Side-chain swaps in a minibinder against an Agrobacterium DUF6074 family protein

The target is a DUF6074 family protein from Agrobacterium, and the sequence used here may be a single domain of it.

Target sequence: MNSPPSECEIIVFPPSRQIGKARRLAELMIPLQIKEERKRAASYYSRQRDRFDIQMIAAGYSLERRKAELGLFEETLAIEMGRFVVKLAKQKKAEKAKQDERERVQE

The site is almost entirely helical. One part runs from Met29 to Tyr45 and includes Gln33, Ile34, Arg38 and a loop residue, Glu36. The other runs from Glu74 to Lys96, where nonpolar residues such as Leu77, Met81, Val85 and Leu88 give way to a group of lysines.

The binder is a helical minibinder of 89 residues, and its starting sequence is: EEEEEKEELFKEVMDVIDDFFEKNSDPSDSDIDELVEKLYKIFKRYSKEIAQEVLESLLKFISAGGESGFNFYITIVLAELIMKILNDI

Computed backbone of the complex, before any changes:
Amino acid sequence: MNSPPSECEIIVFPPSRQIGKARRLAELMIPLQIKEERKRAASYYSRQRDRFDIQMIAAGYSLERRKAELGLFEETLAIEMGRFVVKLAKQKKAEKAKQDERERVQE
Amino acid sequence: EEEEEKEELFKEVMDVIDDFFEKNSDPSDSDIDELVEKLYKIFKRYSKEIAQEVLESLLKFISAGGESGFNFYITIVLAELIMKILNDI
């Protein structure tokens, strides 16, 4: 068995496997949500979703498979968004603890 | 007593979220705004320490892979809320 890879102009890597892209998208979206720029955050998401859908159509994915892949990507994105927010919350708590320590010392 | 307040907040938040998505399978921006405002008012009734701990617990629960209950919209709403509450502090 030595079939070469497809010679398609678009090389499709399934969206469900693109954890790095989900992480980067989360890091773009969360700051915009914080600033209440919800439309801009949604635009980043919708553009990525459209790019994935175009790529999967070009690769011959059925409608059912495209829905499944996008659903799995959304699950991954939600996980990465939660992880990023927890990271930011931990950073905020650490900054507060340092500020409180300085205030105690100045007594 | 603090554990009772955390349990009350967690339950109230989950009840509100469950009710919202039972009624809205594809919520609009204004529907999301109403949910965020409703949840924010609930969290404001508790101390900031309790609110932060419960929000972090909810995000950890979702991040640990709440399989069939995992909801993209819920994660977006909670992320916005925790950062809004942290900015109030």
């Amino acid at each position: 068995m030595n079939s070469p890879p497809s010679e398609c102009e678009i090389i499709v890597f399934p969206p469900s496997r693109q954890i790095g892209k989900a992480r980067r998208l989360a890091e773009l979206m969360i700051p915009l949500q914080i600033k209440e720029e919800r439309k801009r955050a949604a635009s980043y998401y919708s553009r990525q979703r459209d790019r994935f859908d175009i790529q999967m159509i070009a690769a011959g994915y059925s409608l059912e498979r495209r829905k499944a892949e996008l659903g799995l990507f959304e699950e991954t994105l939600a996980i990465e968004m939660g992880r990023f927010v927890v990271k930011l919350a931990k950073q905020k708590k650490a900054e507060k603890a340092k500020q409180d320590e300085r205030e105690r010392v100045q007594e | 007593e603090e554990e009772e307040e955390k349990e009350e907040l967690f339950k109230e938040v989950m009840d509100v979220i469950d009710d919202f998505f039972e009624k809205n399978s594809d919520p609009s921006d204004s529907d999301i705004d109403e949910l965020v405002e409703k949840l924010y008012k609930i969290f404001k009734r508790y101390s900031k320490e309790i609110a932060q701990e419960v929000l972090e617990s909810l995000l950890k629960f979702i991040s640990a892979g709440g399989e069939s209950g995992f909801n993209f919209y819920i994660t977006i709403v909670l992320a916005e809320l925790i950062m809004k509450i942290l900015n109030d502090i």

All structures and effects on binding described here are computed, and none is measured. Each variant is made from the best design so far, called the current lead, and is compared with it. The starting design is the first lead. It has no reliably predicted position on the target, so its side chains cannot be assigned partners there.

The first variant, Ile85Val, shortens a branched nonpolar side chain in the binder's fourth helix by one carbon. It is a poorer predicted binder than the starting design. Its placement remains uncertain, and no contact explains the difference.

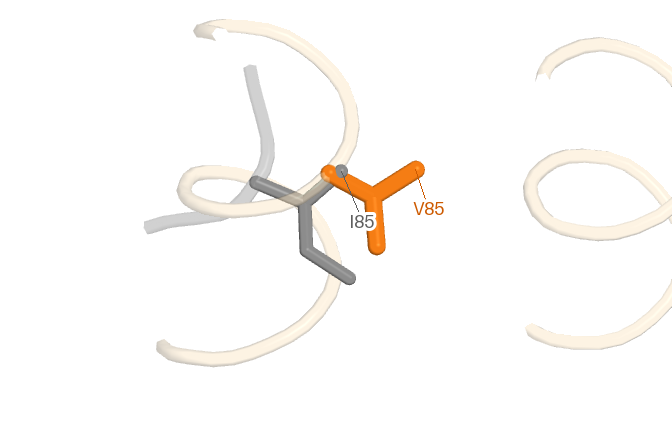
Ile85Val, with no target residue near enough to draw; in the close-ups the old side chain is gray, the new one orange and target residues blue. Dashes in these pictures mark polar contacts in a single prediction; the text follows the consensus of the predictions, so the two can differ.

Glu56Pro + Ile62Trp replaces an acidic and a nonpolar residue in the third helix. The result is a predicted loss, again without a settled binding position. Proline tends to break helices and tryptophan needs much more room than isoleucine, so either swap could be responsible.

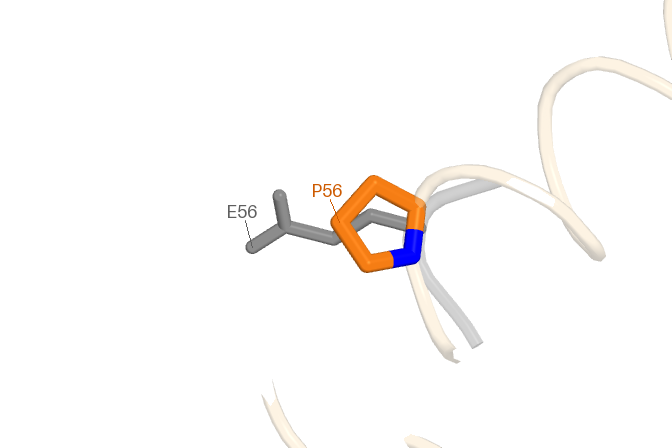
Glu56Pro, with the old binder laid onto the new pose and no target residue close enough to show.

Ser63Met + Glu80Trp puts larger, more hydrophobic side chains at polar positions in the third and fourth helices. This pair is also a poorer predicted binder. The added nonpolar surface yields no dependable interface, and the two effects cannot be separated.

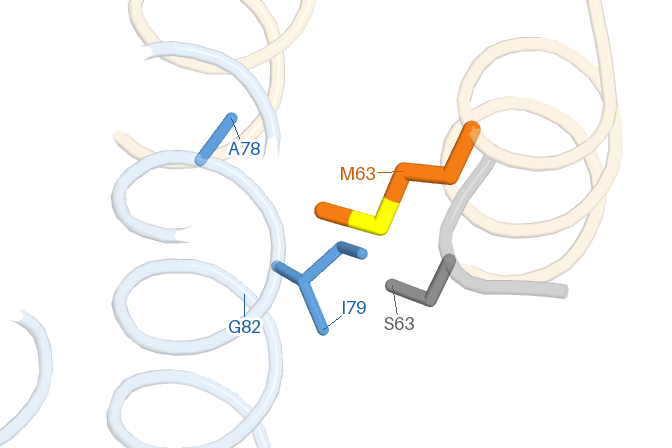
Ser63Met near target Ala78, Ile79 and Gly82, with the old binder laid onto the new pose.

Lys84Ala trims a long, positively charged side chain in the fourth helix to a methyl group. A predicted loss follows. Alanine suits helices well, but with the complex still poorly defined there is no telling what the lysine contributes.

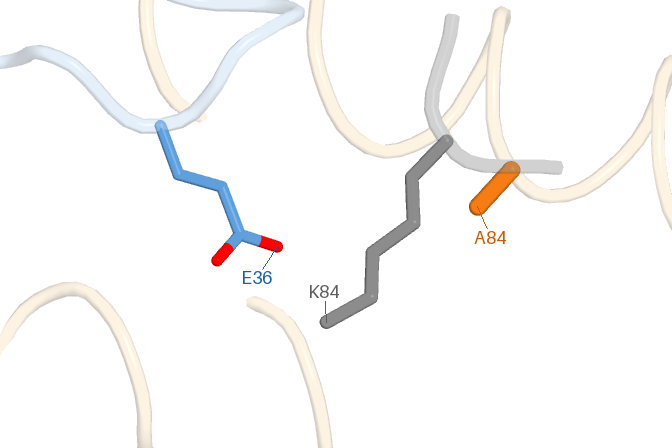
Lys84Ala, shown with target Glu36.

In the second helix, Val36Phe exchanges a small branched side chain for an aromatic ring. The variant is a poorer predicted binder and finds no definite seat on the target, which leaves the cause open.

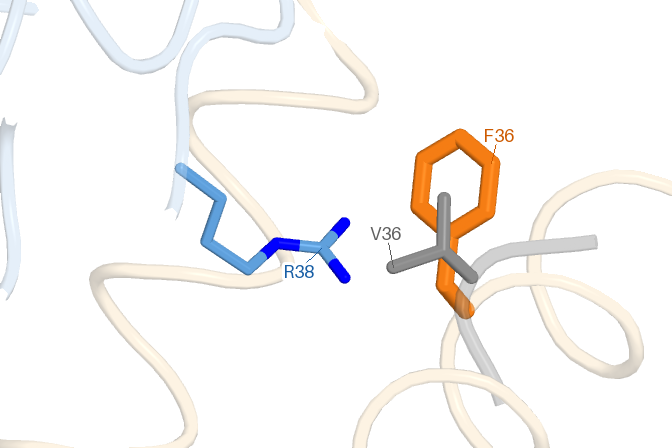
Val36Phe, shown with target Arg38.

Ser63Thr + Ile76Ser adds a methyl group in the third helix and makes a nonpolar position in the fourth small and polar. Predicted binding is essentially unchanged, and the starting design stays the current lead. Since neither design docks convincingly, the tie says little about what these positions tolerate.

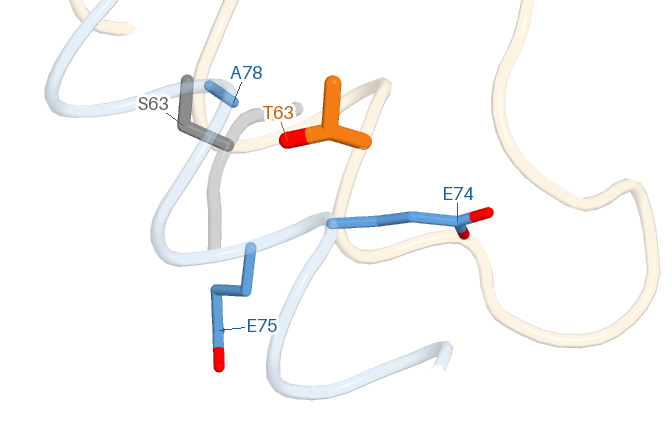
Ser63Thr near target Glu74, Glu75 and Ala78, with the old binder laid onto the new pose.

Ile32Trp + Val36Gln places a bulky ring and a polar amide one turn apart on the second helix. Together they give a predicted loss. No trustworthy contacts emerge to account for it.

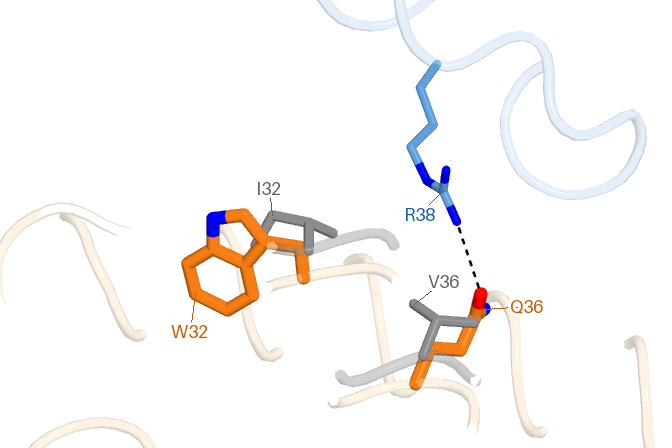
Ile32Trp + Val36Gln, shown with target Arg38.

Asp33Tyr + Glu56Ala removes a negative charge from each of the second and third helices. This too is a poorer predicted binder, with its position on the target unresolved. Less negative charge might be unhelpful against a site rich in lysine and arginine, though that is conjecture.

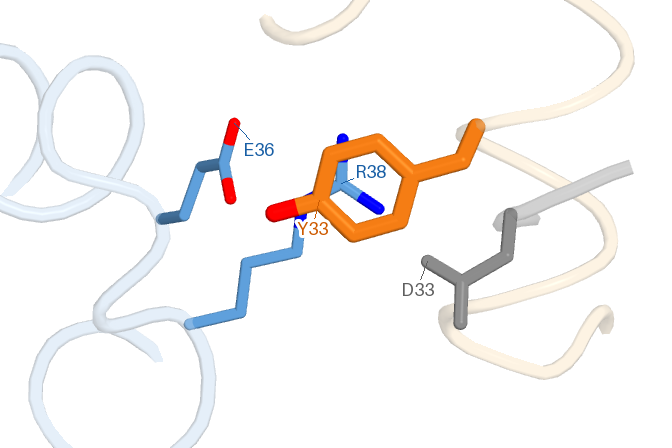
Asp33Tyr, shown with target Glu36 and Arg38.

Ser63Ala + Tyr73Lys removes a hydroxyl group from the third helix and replaces an aromatic ring in the fourth with a flexible, charged chain. The variant is a far better predicted binder and becomes the current lead. It has a well-defined place on the target, where binder Ala63 lightly grazes target Ile79, Gly82, Arg83 and Val86, while Lys73 has no lasting partner. Alanine may fit closely against the target's helix and steady its own, or losing the tyrosine may disfavor a competing arrangement. Neither swap is tested alone, so the gain belongs to the pair.

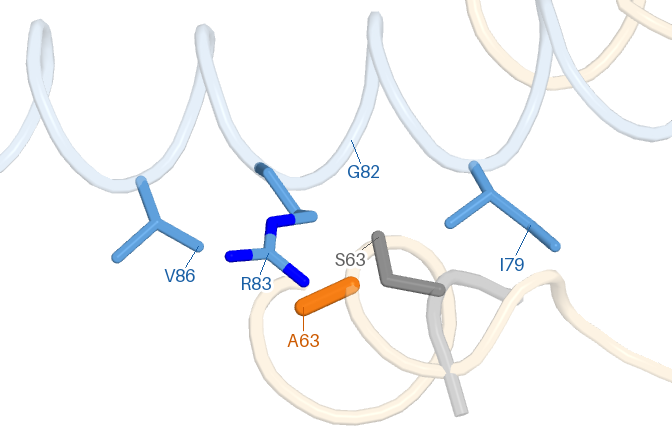
Ser63Ala, shown with target Ile79, Gly82, Arg83 and Val86.

Ile62Gln + Glu80Gln alters two residues at this interface. Binder Ile62 rests against target Gly82 and Val85, while Glu80 lies against Gln33 and forms a salt bridge with Arg38. The outcome is a large predicted loss, and the binder can no longer be placed with any certainty. Glutamine at 62 would bring a polar amide to a nonpolar patch, and at 80 it lacks the charge needed for the salt bridge. Either or both could explain the loss.

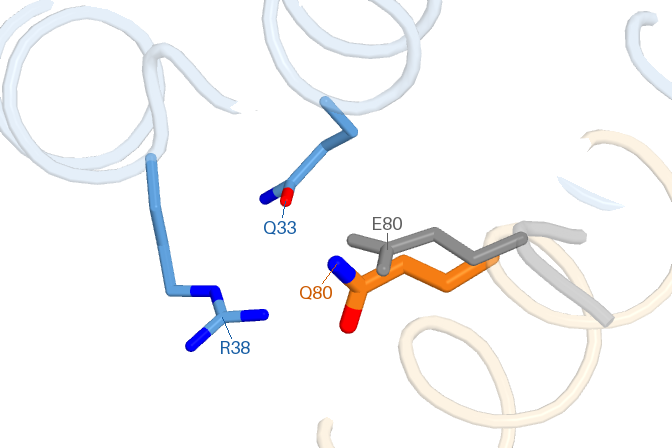
Glu80Gln, shown with target Gln33 and Arg38.

Phe72Val + Ile76Leu changes neighboring turns of the fourth helix. Binder Phe72 nestles among target Tyr45, Glu74, Leu77, Ala78 and Met81, and Ile76 touches Gln33 and Met81. The combination is a poorer predicted binder than the current lead. Val72 keeps Glu74, Leu77 and Met81 but misses Tyr45 and Ala78, whereas Leu76 adds Met29. The binder shifts, gaining a hydrogen bond from Glu80 to target Gln33 but losing, among other contacts, that of Leu59 with target Ala89. Valine may be too small for the space the ring fills.

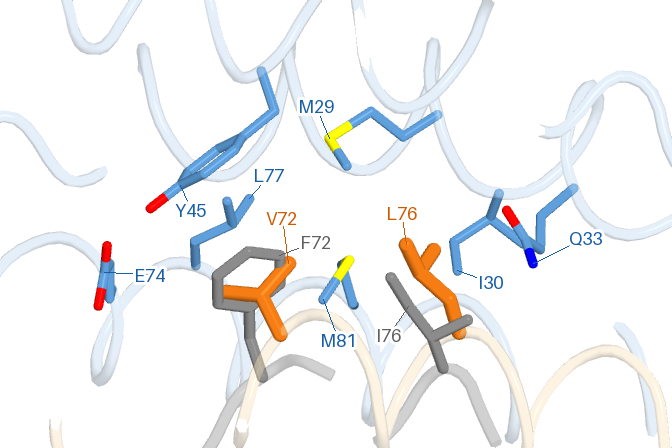
Phe72Val + Ile76Leu, shown with target Met29, Gln33, Tyr45, Leu77, Met81 and their neighbors.

Ile76Leu is next made alone, at the position where isoleucine meets target Gln33 and Met81. It brings a large predicted gain, and this variant becomes the current lead. Leucine keeps both partners and reaches Met29 as well. Binder Glu80 gains a hydrogen bond to target Gln33, although it also comes near the like-charged Glu36, and binder Ala79 loses touch with target Val85. Leucine branches farther from the backbone than isoleucine, which probably improves both its reach and its fit in a helix. The comparison also points to Phe72Val as the cause of the preceding loss, strong enough to outweigh a favorable companion swap.

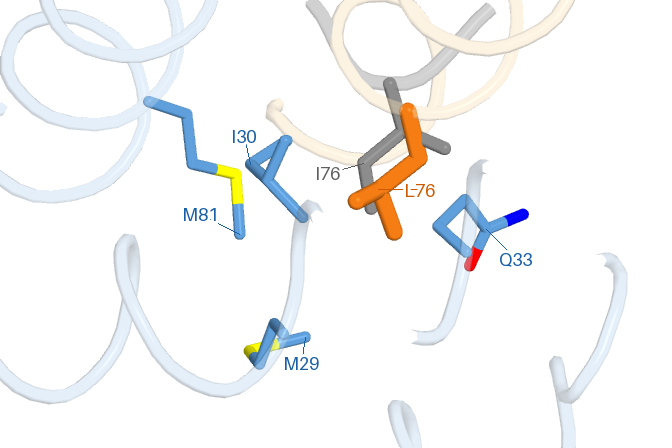
Ile76Leu, shown with target Met29, Ile30, Gln33 and Met81.

Asn87Tyr, near the end of the fourth helix, replaces an amide that hydrogen-bonds to target Lys92. The variant is a much poorer predicted binder. Tyrosine lies against the lysine without making that bond. Elsewhere binder Lys84 gains a salt bridge with target Glu36, but Ile32 parts from target Arg38 and Glu56 from Lys93. A compact hydrogen-bonding group seems to suit this spot better than a large ring, although the scattered changes suggest that more than the local bond is involved.

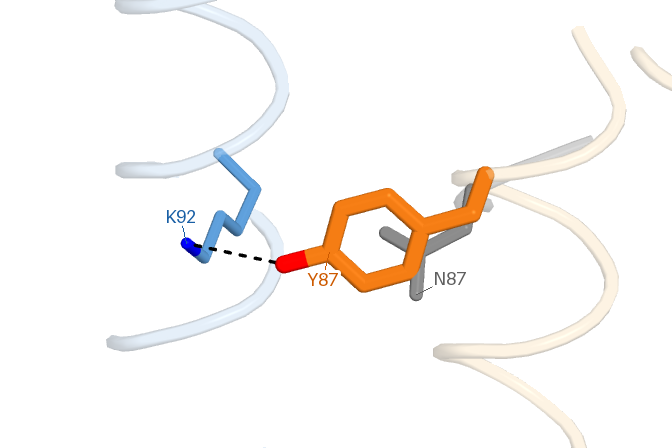
Asn87Tyr, shown with target Lys92.

One turn earlier, Met83Tyr replaces a flexible side chain lodged among target Ile34, Leu88 and Lys92. Here the result is a predicted loss. Tyrosine keeps Ile34 and Leu88, gives up Lys92 and picks up Val85 and Ala89. The binder moves, bringing its Phe70 against target Tyr45 and Glu74 while drawing its Leu59 away from Val85 and Val86. The rigid ring probably fits only by displacing the binder, at a cost the new contacts do not repay.

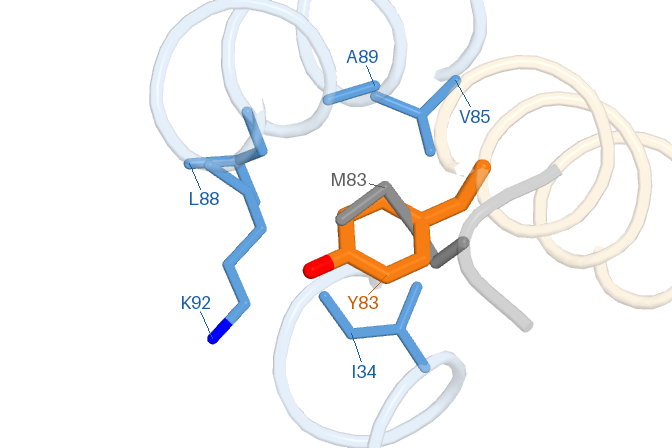
Met83Tyr, shown with target Ile34, Val85, Leu88, Ala89 and Lys92.

Glu56Arg reverses the charge of a third-helix residue that forms a salt bridge with target Lys93. It makes no appreciable difference to predicted binding, and the current lead is kept. The arginine finds no persistent partner, and binder Leu86 also loses contact with Lys93. The bridge therefore appears to contribute little, perhaps because it is exposed to water, and its disappearance in the two tyrosine variants is unlikely to explain their losses.

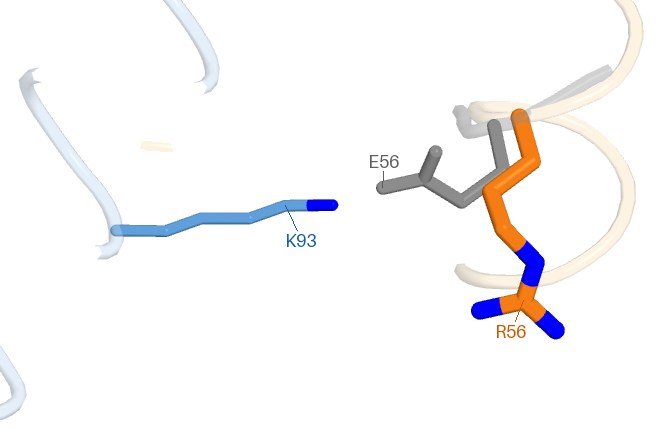
Glu56Arg, shown with target Lys93.

Gly66Arg adds a long, charged side chain in the loop between the third and fourth helices, where glycine makes no regular contact with the target. This variant is a poorer predicted binder. Arginine makes none either, and binder Leu59 loses its contact with target Val85. The contacts offer little explanation, though the loop may need the backbone freedom of glycine.

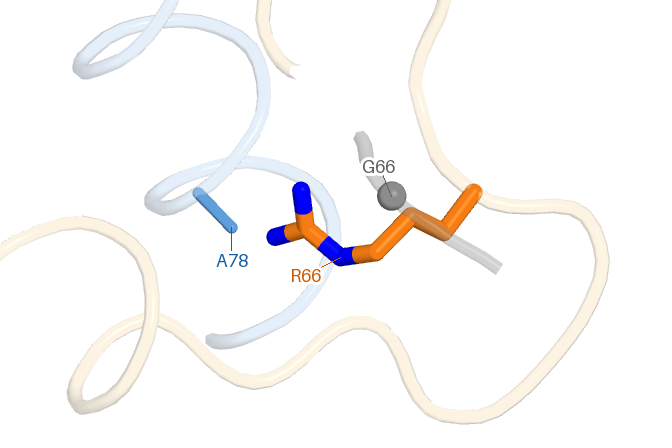
Gly66Arg, shown with target Ala78.

The best design overall carries Ser63Ala + Tyr73Lys + Ile76Leu. It is a far better predicted binder than the starting design, and its interface is modelled with confidence.

Final sequence: EEEEEKEELFKEVMDVIDDFFEKNSDPSDSDIDELVEKLYKIFKRYSKEIAQEVLESLLKFIAAGGESGFNFKITLVLAELIMKILNDI

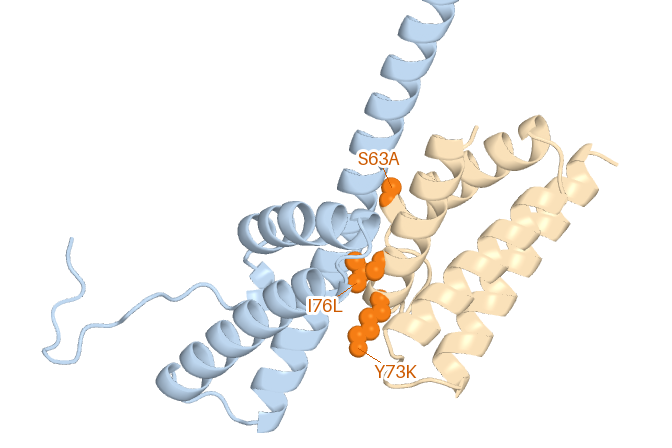
The whole final complex, with the target pale blue, the binder pale orange and the side chains that differ from the start as orange spheres.

For this target, the predictions favor an interface carried mainly by the binder's fourth helix. The best-supported choices there are a large aromatic residue at 72, against target Tyr45, Leu77 and Met81; leucine at 76, reaching Met29; flexible methionine at 83, between Ile34 and Leu88; and a small hydrogen-bonding residue at 87, facing Lys92. Nonpolar Leu59 and Ile62 cover the target surface around Val85, and acidic Asp33 and Glu80 pair with target Arg38, although none of these is tested singly. Ala63 and Lys73 are best retained together, while the charge at 56 appears dispensable. The predictions argue against shrinking Phe72, placing tyrosine at 83 or 87, turning both Ile62 and Glu80 into glutamine, and replacing loop Gly66 with arginine.